Replacements in a minibinder against the hemocin immunity protein

The target was the hemocin immunity protein from Acinetobacter: MAHPSLGPHEGKELELMLQNKKELALFYTDSEVPDAFKPYLKSGRLHCKTIKYDLFLKGLDGKMYQVIHYIISQQPESKNVLRFVEVLAEIKQKGFCPNLEREVGRLLGYDDKDIEYYIQHYQNNHPNK

The starting binder had 67 residues: SPNRKKYLVRVRRKKTGKAFVLRVNDEELKEALAKYRGEPEKYDVRVFLTYRPSEDTIDWAQRLLGR

In silico complex, binder last:
């Protein structure tokens, strides 16, 4: 059972991408791209774009961890990949914006119902934002 | 202050490679670690410290980690 904060495609991103039902998948800092993706990244069926931000979180272990996004796609410089990078950067600058979050959800291939659920969940847990 | 939410607990599901993040105080940290590090075959747990200048950065990072 998926944790409410993990999104509707948790654990099935590769399957959906191979079925052409999902163009983009996002993985992040100190998560790994799942091993199942690796043969497809090696063959070129899928591509990984890495964005390293000038942002670091200090671990309780004393190490500094850079914030990194891994964007998996079928076409590495497609219009949608480039737009996804722009939207992620804009959200970082502006903070929570429902319209930008909707755009992220659409680019990740989520249904509108799942997108609105995510937005409502976020607002319920962050009433001052 | 023990009640201030000064930690981010990243919980990664080993099966899927996806993670969620909890923002917690001292007592909640103990509870999260007991729960998730109690099942190391299922979860990989990392704890980050928060600090005042990066509040917006942490909010952004936490929001996007659930995608």
């Amino acid at each position: 059972m998926a944790h409410p904060s993990l999104g509707p495609h948790e654990g099935k991103e590769l399957e959906l991408m191979l079925q052409n039902k999902k163009e983009l998948a996002l993985f992040y800092t100190d998560s790994e791209v799942p091993d199942a993706f690796k043969p497809y990244l090696k063959s070129g069926r899928l591509h990984c774009k890495t964005i390293k931000y000038d942002l670091f979180l200090k671990g309780l272990d004393g190490k500094m961890y850079q914030v990194i996004h891994y964007i998996i796609s079928q076409q590495p410089e497609s219009k949608n990949v480039l737009r996804f990078v722009e939207v992620l950067a804009e959200i970082k600058q502006k903070g929570f914006c429902p319209n930008l979050e909707r755009e992220v959800g659409r680019l990740l291939g989520y249904d509108d119902k799942d997108i609105e659920y995510y937005i409502q969940h976020y607002q319920n847990n962050h009433p001052n934002k | 202050s023990p009640n201030r939410k000064k930690y981010l607990v990243r919980v990664r599901r080993k099966k899927t490679g996806k993670a969620f993040v909890l923002r917690v105080n001292d007592e909640e940290l103990k509870e999260a670690l007991a729960k998730y590090r109690g099942e190391p075959e299922k979860y990989d747990v990392r704890v980050f410290l928060t600090y005042r200048p990066s509040e917006d950065t942490i909010d952004w990072a936490q929001r996007l980690l659930g995608r």

At the site, binder strands 1 and 2 met a target surface carrying the acids E10, E13 and D30. Strand 3 paired with the backbone of target K58 and L60, and helix 2 lay against a largely hydrophobic patch around target L55, V67 and I91, with E101 and Y122 nearby. All structures and binding outcomes here were computed, and none was measured.

With A19S/Y51K/L64A, predicted binding came out stronger than for the starting design. On strand 2, S19 hydrogen-bonded to target S31, where alanine had contacted Y28. In helix 2, A64 gave up the leucine's packing on target L88 and made a backbone hydrogen bond to H69, perhaps because a smaller side chain let the helix settle closer. Loop position 51 had no steady contact either way. The effects could not be separated, and the triple mutant became the parent, the best design so far.

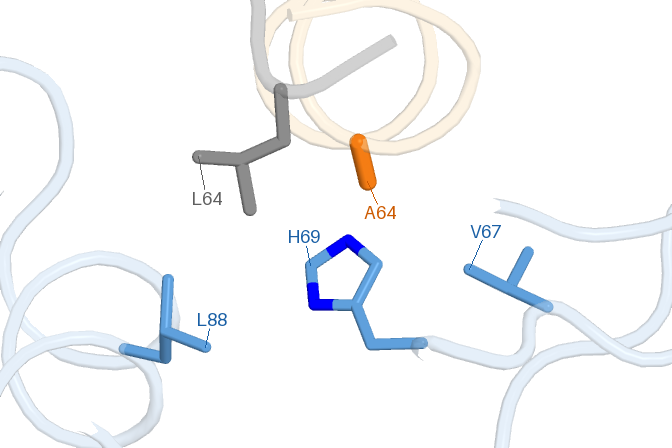
L64A near target V67, H69 and L88, with the old side chain gray, the new one orange and target residues blue. In every panel, a dashed line is a polar contact in that particular model; only those that persist from model to model count as bonds in the text.

The R63N change hurt predicted binding. From helix 2, the arginine had formed a salt bridge with target E101, lain against F96 and Y122, and hydrogen-bonded to Y122. Asparagine managed only a hydrogen bond to target Y118, presumably lacking the reach and charge for the rest.

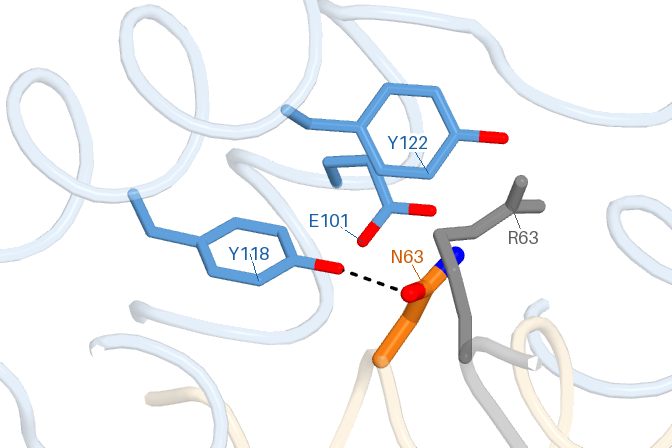
R63N with target E101, Y118 and Y122.

R12Q/F20P/F48S was expected to weaken the complex greatly. In the parent, these strand residues had touched the target at S31, at H3 and L6, and at L57 and Y65, respectively. The mutant could not be placed reliably, but losing two aromatic rings and putting proline in a strand were both plausible costs.

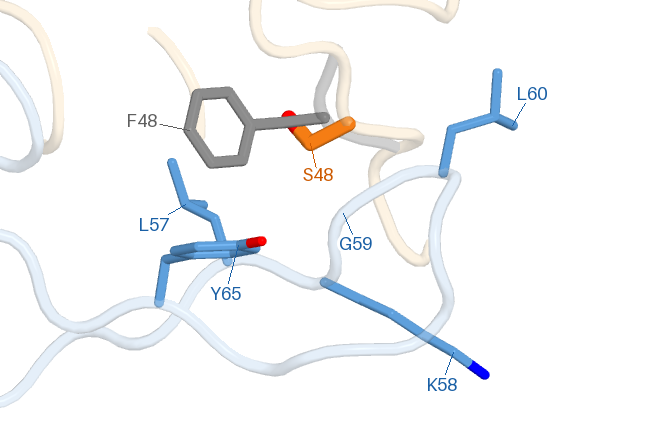
F48S overlaid on the parent's pose, beside target L57 to L60 and Y65.

Relative to the parent, K18N/W60E/A64F weakened the modelled association. On strand 2, N18 traded the lysine's salt bridge to target E13 for a hydrogen bond and no longer reached L26, F27 or Y28. In helix 2, E60 paired with target K92 but lost the tryptophan's contacts with Y53, V67 and I91. New packing of F64 against target Y53, H69 and K92 apparently did not compensate.

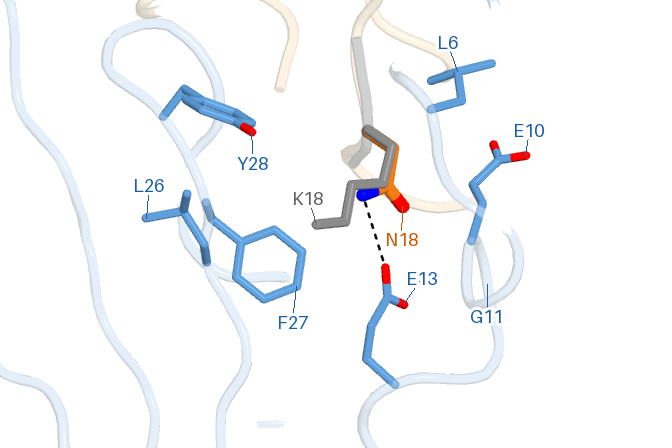
K18N among target E10, E13, L26, F27 and Y28.

With L65P, predicted binding weakened sharply. This loop residue just beyond helix 2 moved from target V67 to V104 as the binder shifted, and the bond from binder A64 to target H69 disappeared. Proline's constrained backbone may have redirected the end of the helix.

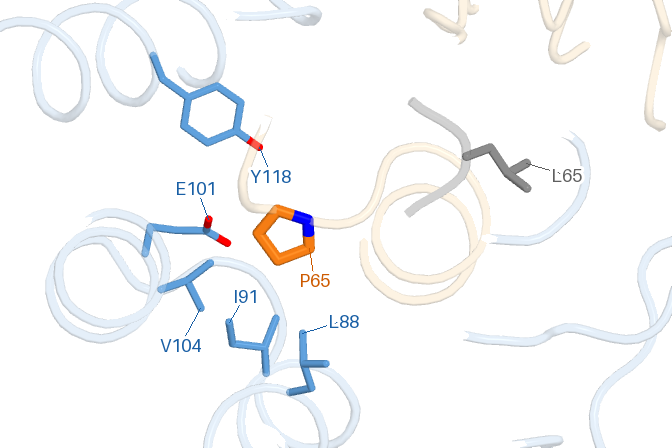
L65P near target I91, E101 and V104.

Against the target, the F48L/T57F/W60F mutant was predicted to perform far worse than the parent. L48 still touched target L57 and Y65. In helix 2, F57 took over target Y53 and V67 from the tryptophan, while F60 reached H69 and L88. Despite this packing, binder R63 and A64 lost their hydrogen bonds, suggesting that the new rings had unsettled the helix.

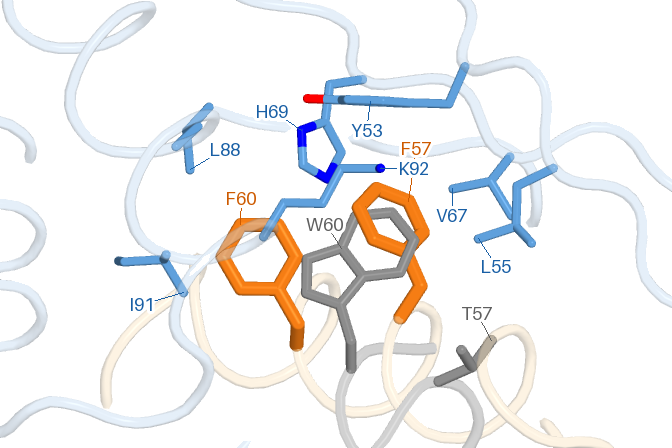
W60F and T57F among target Y53, L55, V67, H69, I91 and K92.

With R52G, computed binding came out stronger than for the parent. Neither residue at this loop position held a steady target contact, and the only gain was binder R46 resting against target D30. The contacts hardly explained the result, although glycine may have eased the loop between strand 3 and helix 2. This mutant became the parent.

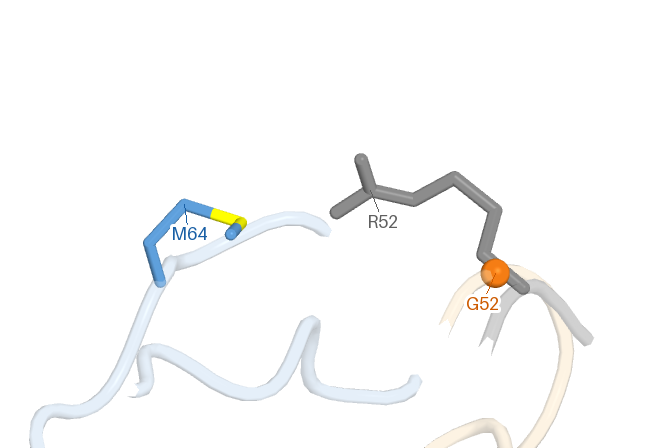
R52G with target M64.

The A61V change was neutral for predicted binding. In helix 2, alanine had only grazed target L55 and L57, whereas valine packed against L57. Contacts of binder L65 and R67 were lost or rearranged, possibly offsetting that gain, and alanine was retained.

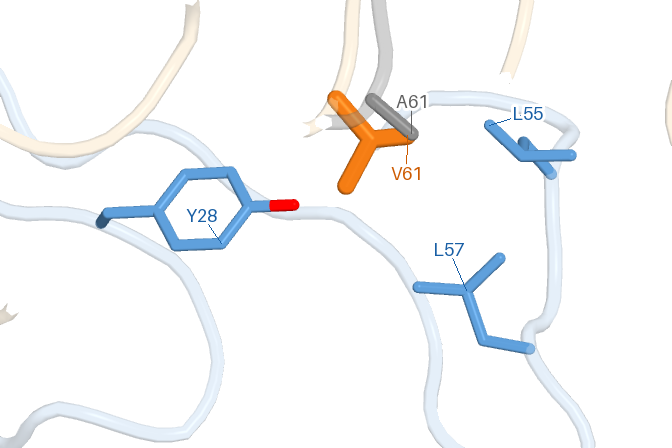
A61V near target Y28, L55 and L57.

R10Y/K18F/F48H was expected to leave the complex much weaker, and no dependable binding mode emerged. The replacements removed the charges that had paired with target D30 and E13 and put a more polar ring where F48 had covered target L57 and Y65. Any of these could have contributed.

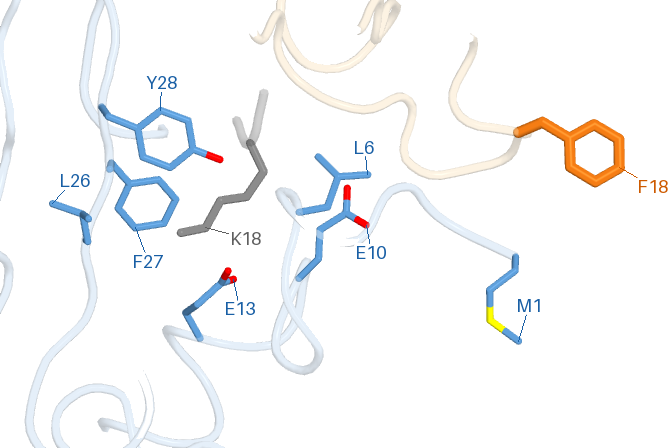
K18F overlaid on the parent's pose, near target E10, E13 and F27.

Relative to the parent, R12G/F20Y/P53I strengthened the predicted association. G12 lost only a glancing contact with target S31, Y20 kept the ring against target H3 and L6, and I53 in the loop brushed target L57 as proline had. The gains lay elsewhere: binder R10 packed against target D30, the binder G17 backbone bonded to target S31, and binder R46 bonded to target Y65. Binder R63 lost its hydrogen bond to target Y122. The strands may have seated better, though no single replacement could be credited, and all three passed into the new parent.

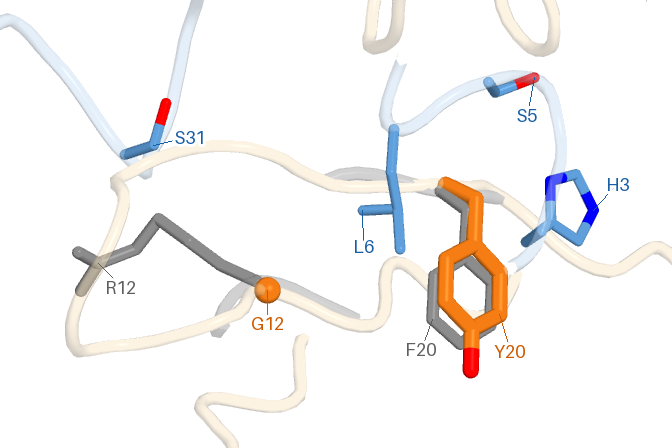
F20Y and R12G with target H3, S5, L6 and S31.

With S19Y/Y20H/D59I, modelled binding fell steeply. Position 19 lost its backbone hydrogen bond to target Y28, and H20 no longer held target H3 or L6. In helix 2, isoleucine could not replace the aspartate's hydrogen bonds to target Y122 and H126. Both the strand and the helix seemed to have loosened.

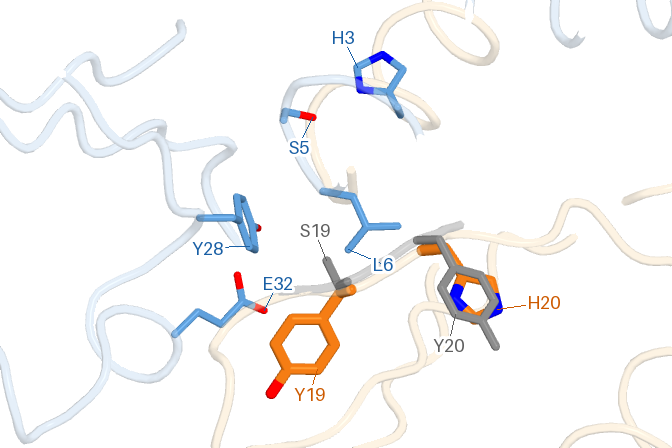
S19Y and Y20H near target H3, L6 and Y28.

Against the target, the T16V mutant fared far worse than the parent in the prediction. In the loop between strands 1 and 2, threonine had hydrogen-bonded to target E10 and packed against E10 and G11. Valine kept only the packing on target E10. Since the two side chains are nearly the same shape, the missing hydroxyl was the likely cause.

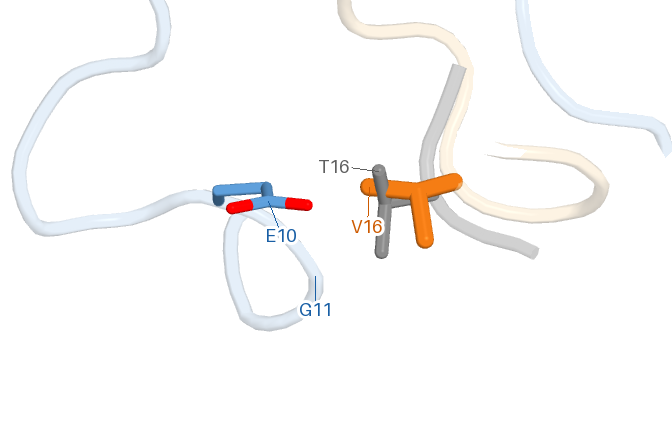
T16V beside target E10 and G11.

With R13V, predicted binding came out weaker than for the parent. Valine on strand 1 still touched target L6 but lost the salt bridge and packing with E10, again suggesting that this glutamate needed polar partners.

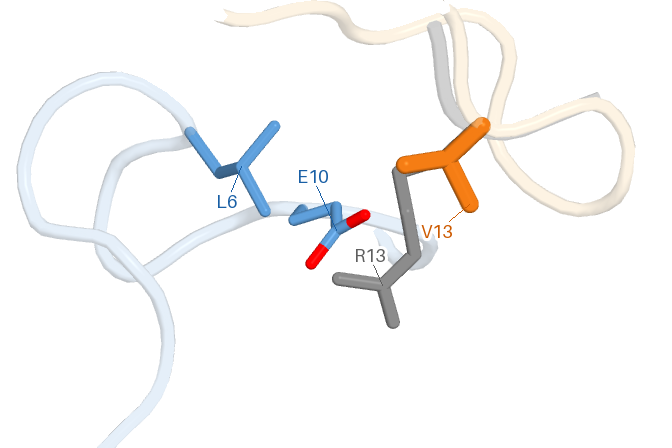
R13V beside target L6 and E10.

The T16L/G17H/F48D change badly hurt predicted binding and left the binder's placement uncertain. Leucine removed the hydroxyl that had bonded to target E10, histidine added bulk where the glycine backbone had met target S31, and aspartate brought charge to the hydrophobic contact with target L57 and Y65. Each was a possible liability.

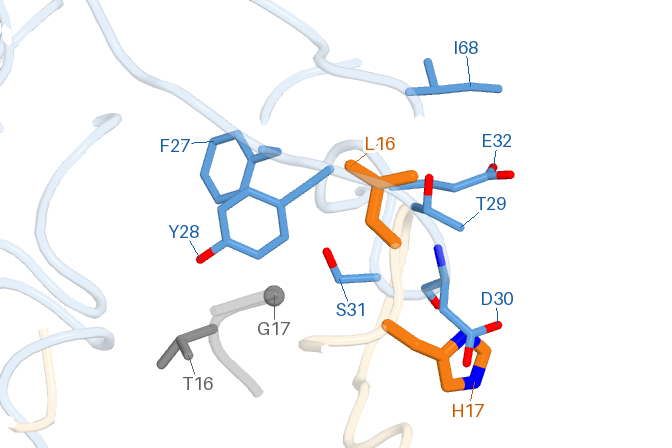
T16L and G17H overlaid on the parent's pose, near target F27 to E32.

K18R/S19A/L65D was expected to weaken the complex severely. R18 preserved the salt bridge to target E13 and the bond to the L26 backbone, but A19 lost the backbone bond to target Y28. D65 left target T29 and found K22 and Y110, at the price of sitting near the like charge of E13. That repulsion, along with rearranged helix 2 contacts, may have outweighed the new bonds.

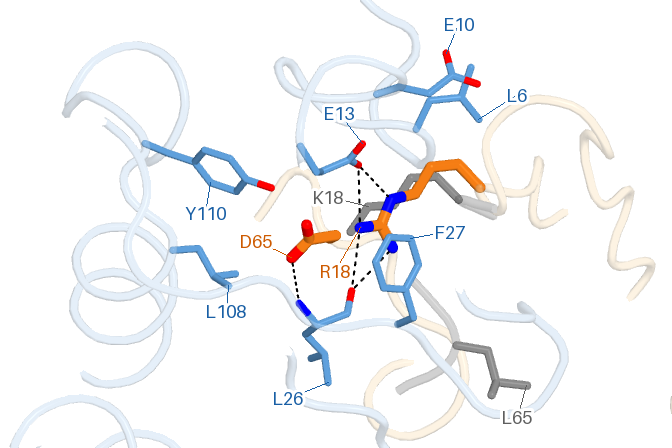
K18R and L65D with target E10, E13, L26, F27 and Y110.

Relative to the parent, E27R did not appreciably alter the computed association. This helix 1 position made no lasting target contact with either charge, which probably explained its tolerance. The replacement was not kept.

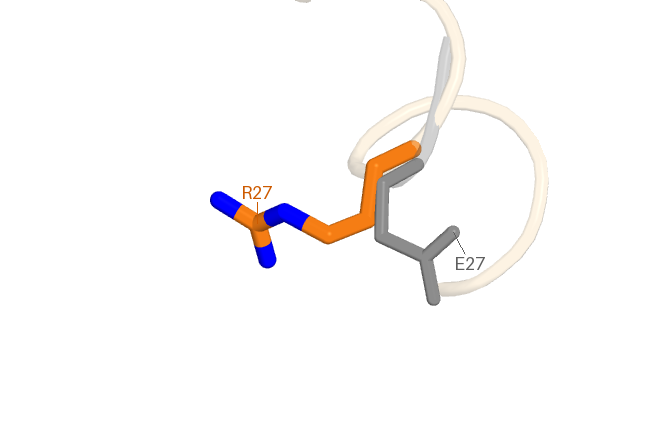
E27R, with no target residue close enough to draw.

With S19A/R46L/W60R, predicted binding weakened greatly. A19 again lacked the bond to target Y28. On strand 3, L46 still touched target Y65 but lost the salt bridges to D30 and D61. R60 exchanged all of the tryptophan's packing for a hydrogen bond to the backbone of target K92. In effect, a nonpolar residue faced acids and a charged one faced a hydrophobic patch, both likely mismatches.

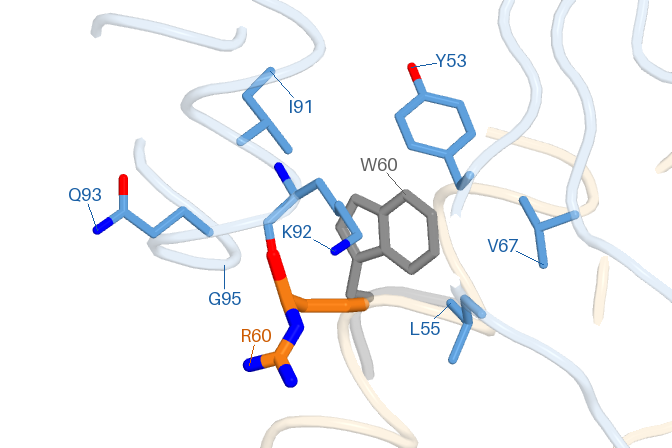
W60R among target Y53, L55, V67, I91 and K92.

Against the target, the R46Q/F48V/L65Y mutant was predicted to do far worse than the parent. Q46 hydrogen-bonded to target D30 but could form neither salt bridge, and V48 touched target L57 and K58 without reaching Y65. The binder's new tyrosine lay against target Y28 and T29, apparently too little to offset the losses on strand 3.

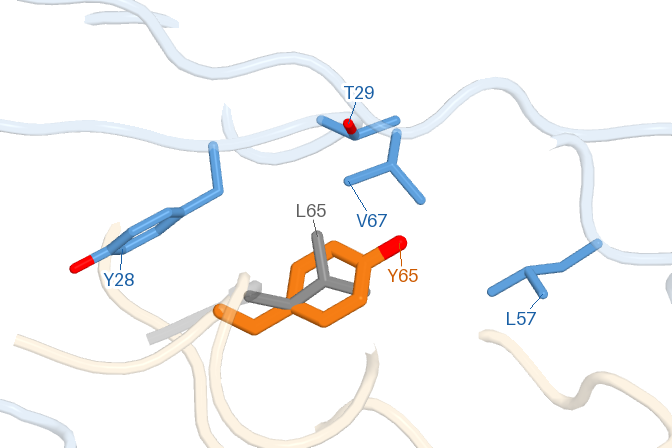
L65Y near target Y28, T29, L57 and V67.

The best design overall was the R12G/F20Y/P53I mutant, which also carried A19S/Y51K/L64A and R52G and was predicted to bind far better than the start: SPNRKKYLVRVGRKKTGKSYVLRVNDEELKEALAKYRGEPEKYDVRVFLTKGISEDTIDWAQRALGR

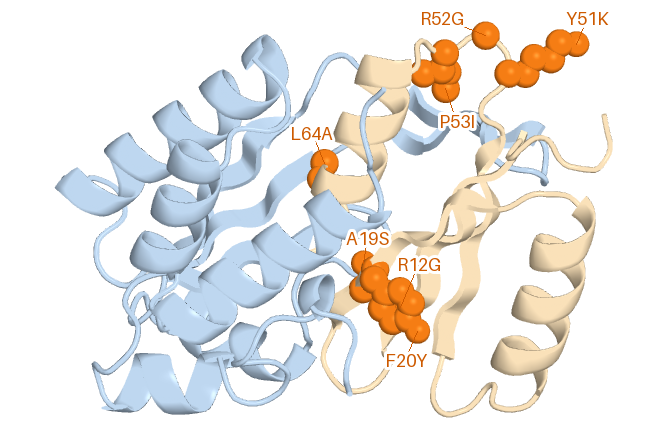
The final complex, with the target pale blue, the binder pale orange and side chains that differ from the start as orange spheres.

The predictions favored a binder that answered the target's acids with polar and positive side chains. Single replacements supported the T16 hydroxyl and R13 for target E10, and R63 for target E101. Binder K18 served target E13, and binder R10 and R46 served target D30, though these were changed only in combinations. The same caution applied to the aromatic contacts, binder F48 on target L57 and Y65, binder W60 in the patch around target V67 and I91, and phenylalanine or tyrosine at binder position 20 on target H3 and L6. Backbone bonds from binder V47 and L49 held strand 3 to the target.

The favored design also had a small residue at 64 and glycine at 52, the latter helping without direct contact. The changes to avoid were proline at 65, valine at 13 or 16, and probably charge at 48 or 60 or loss of charge at 18, 46 or 63. Extra hydrophobic bulk on helix 2 brought no predicted benefit in any mutant that carried it.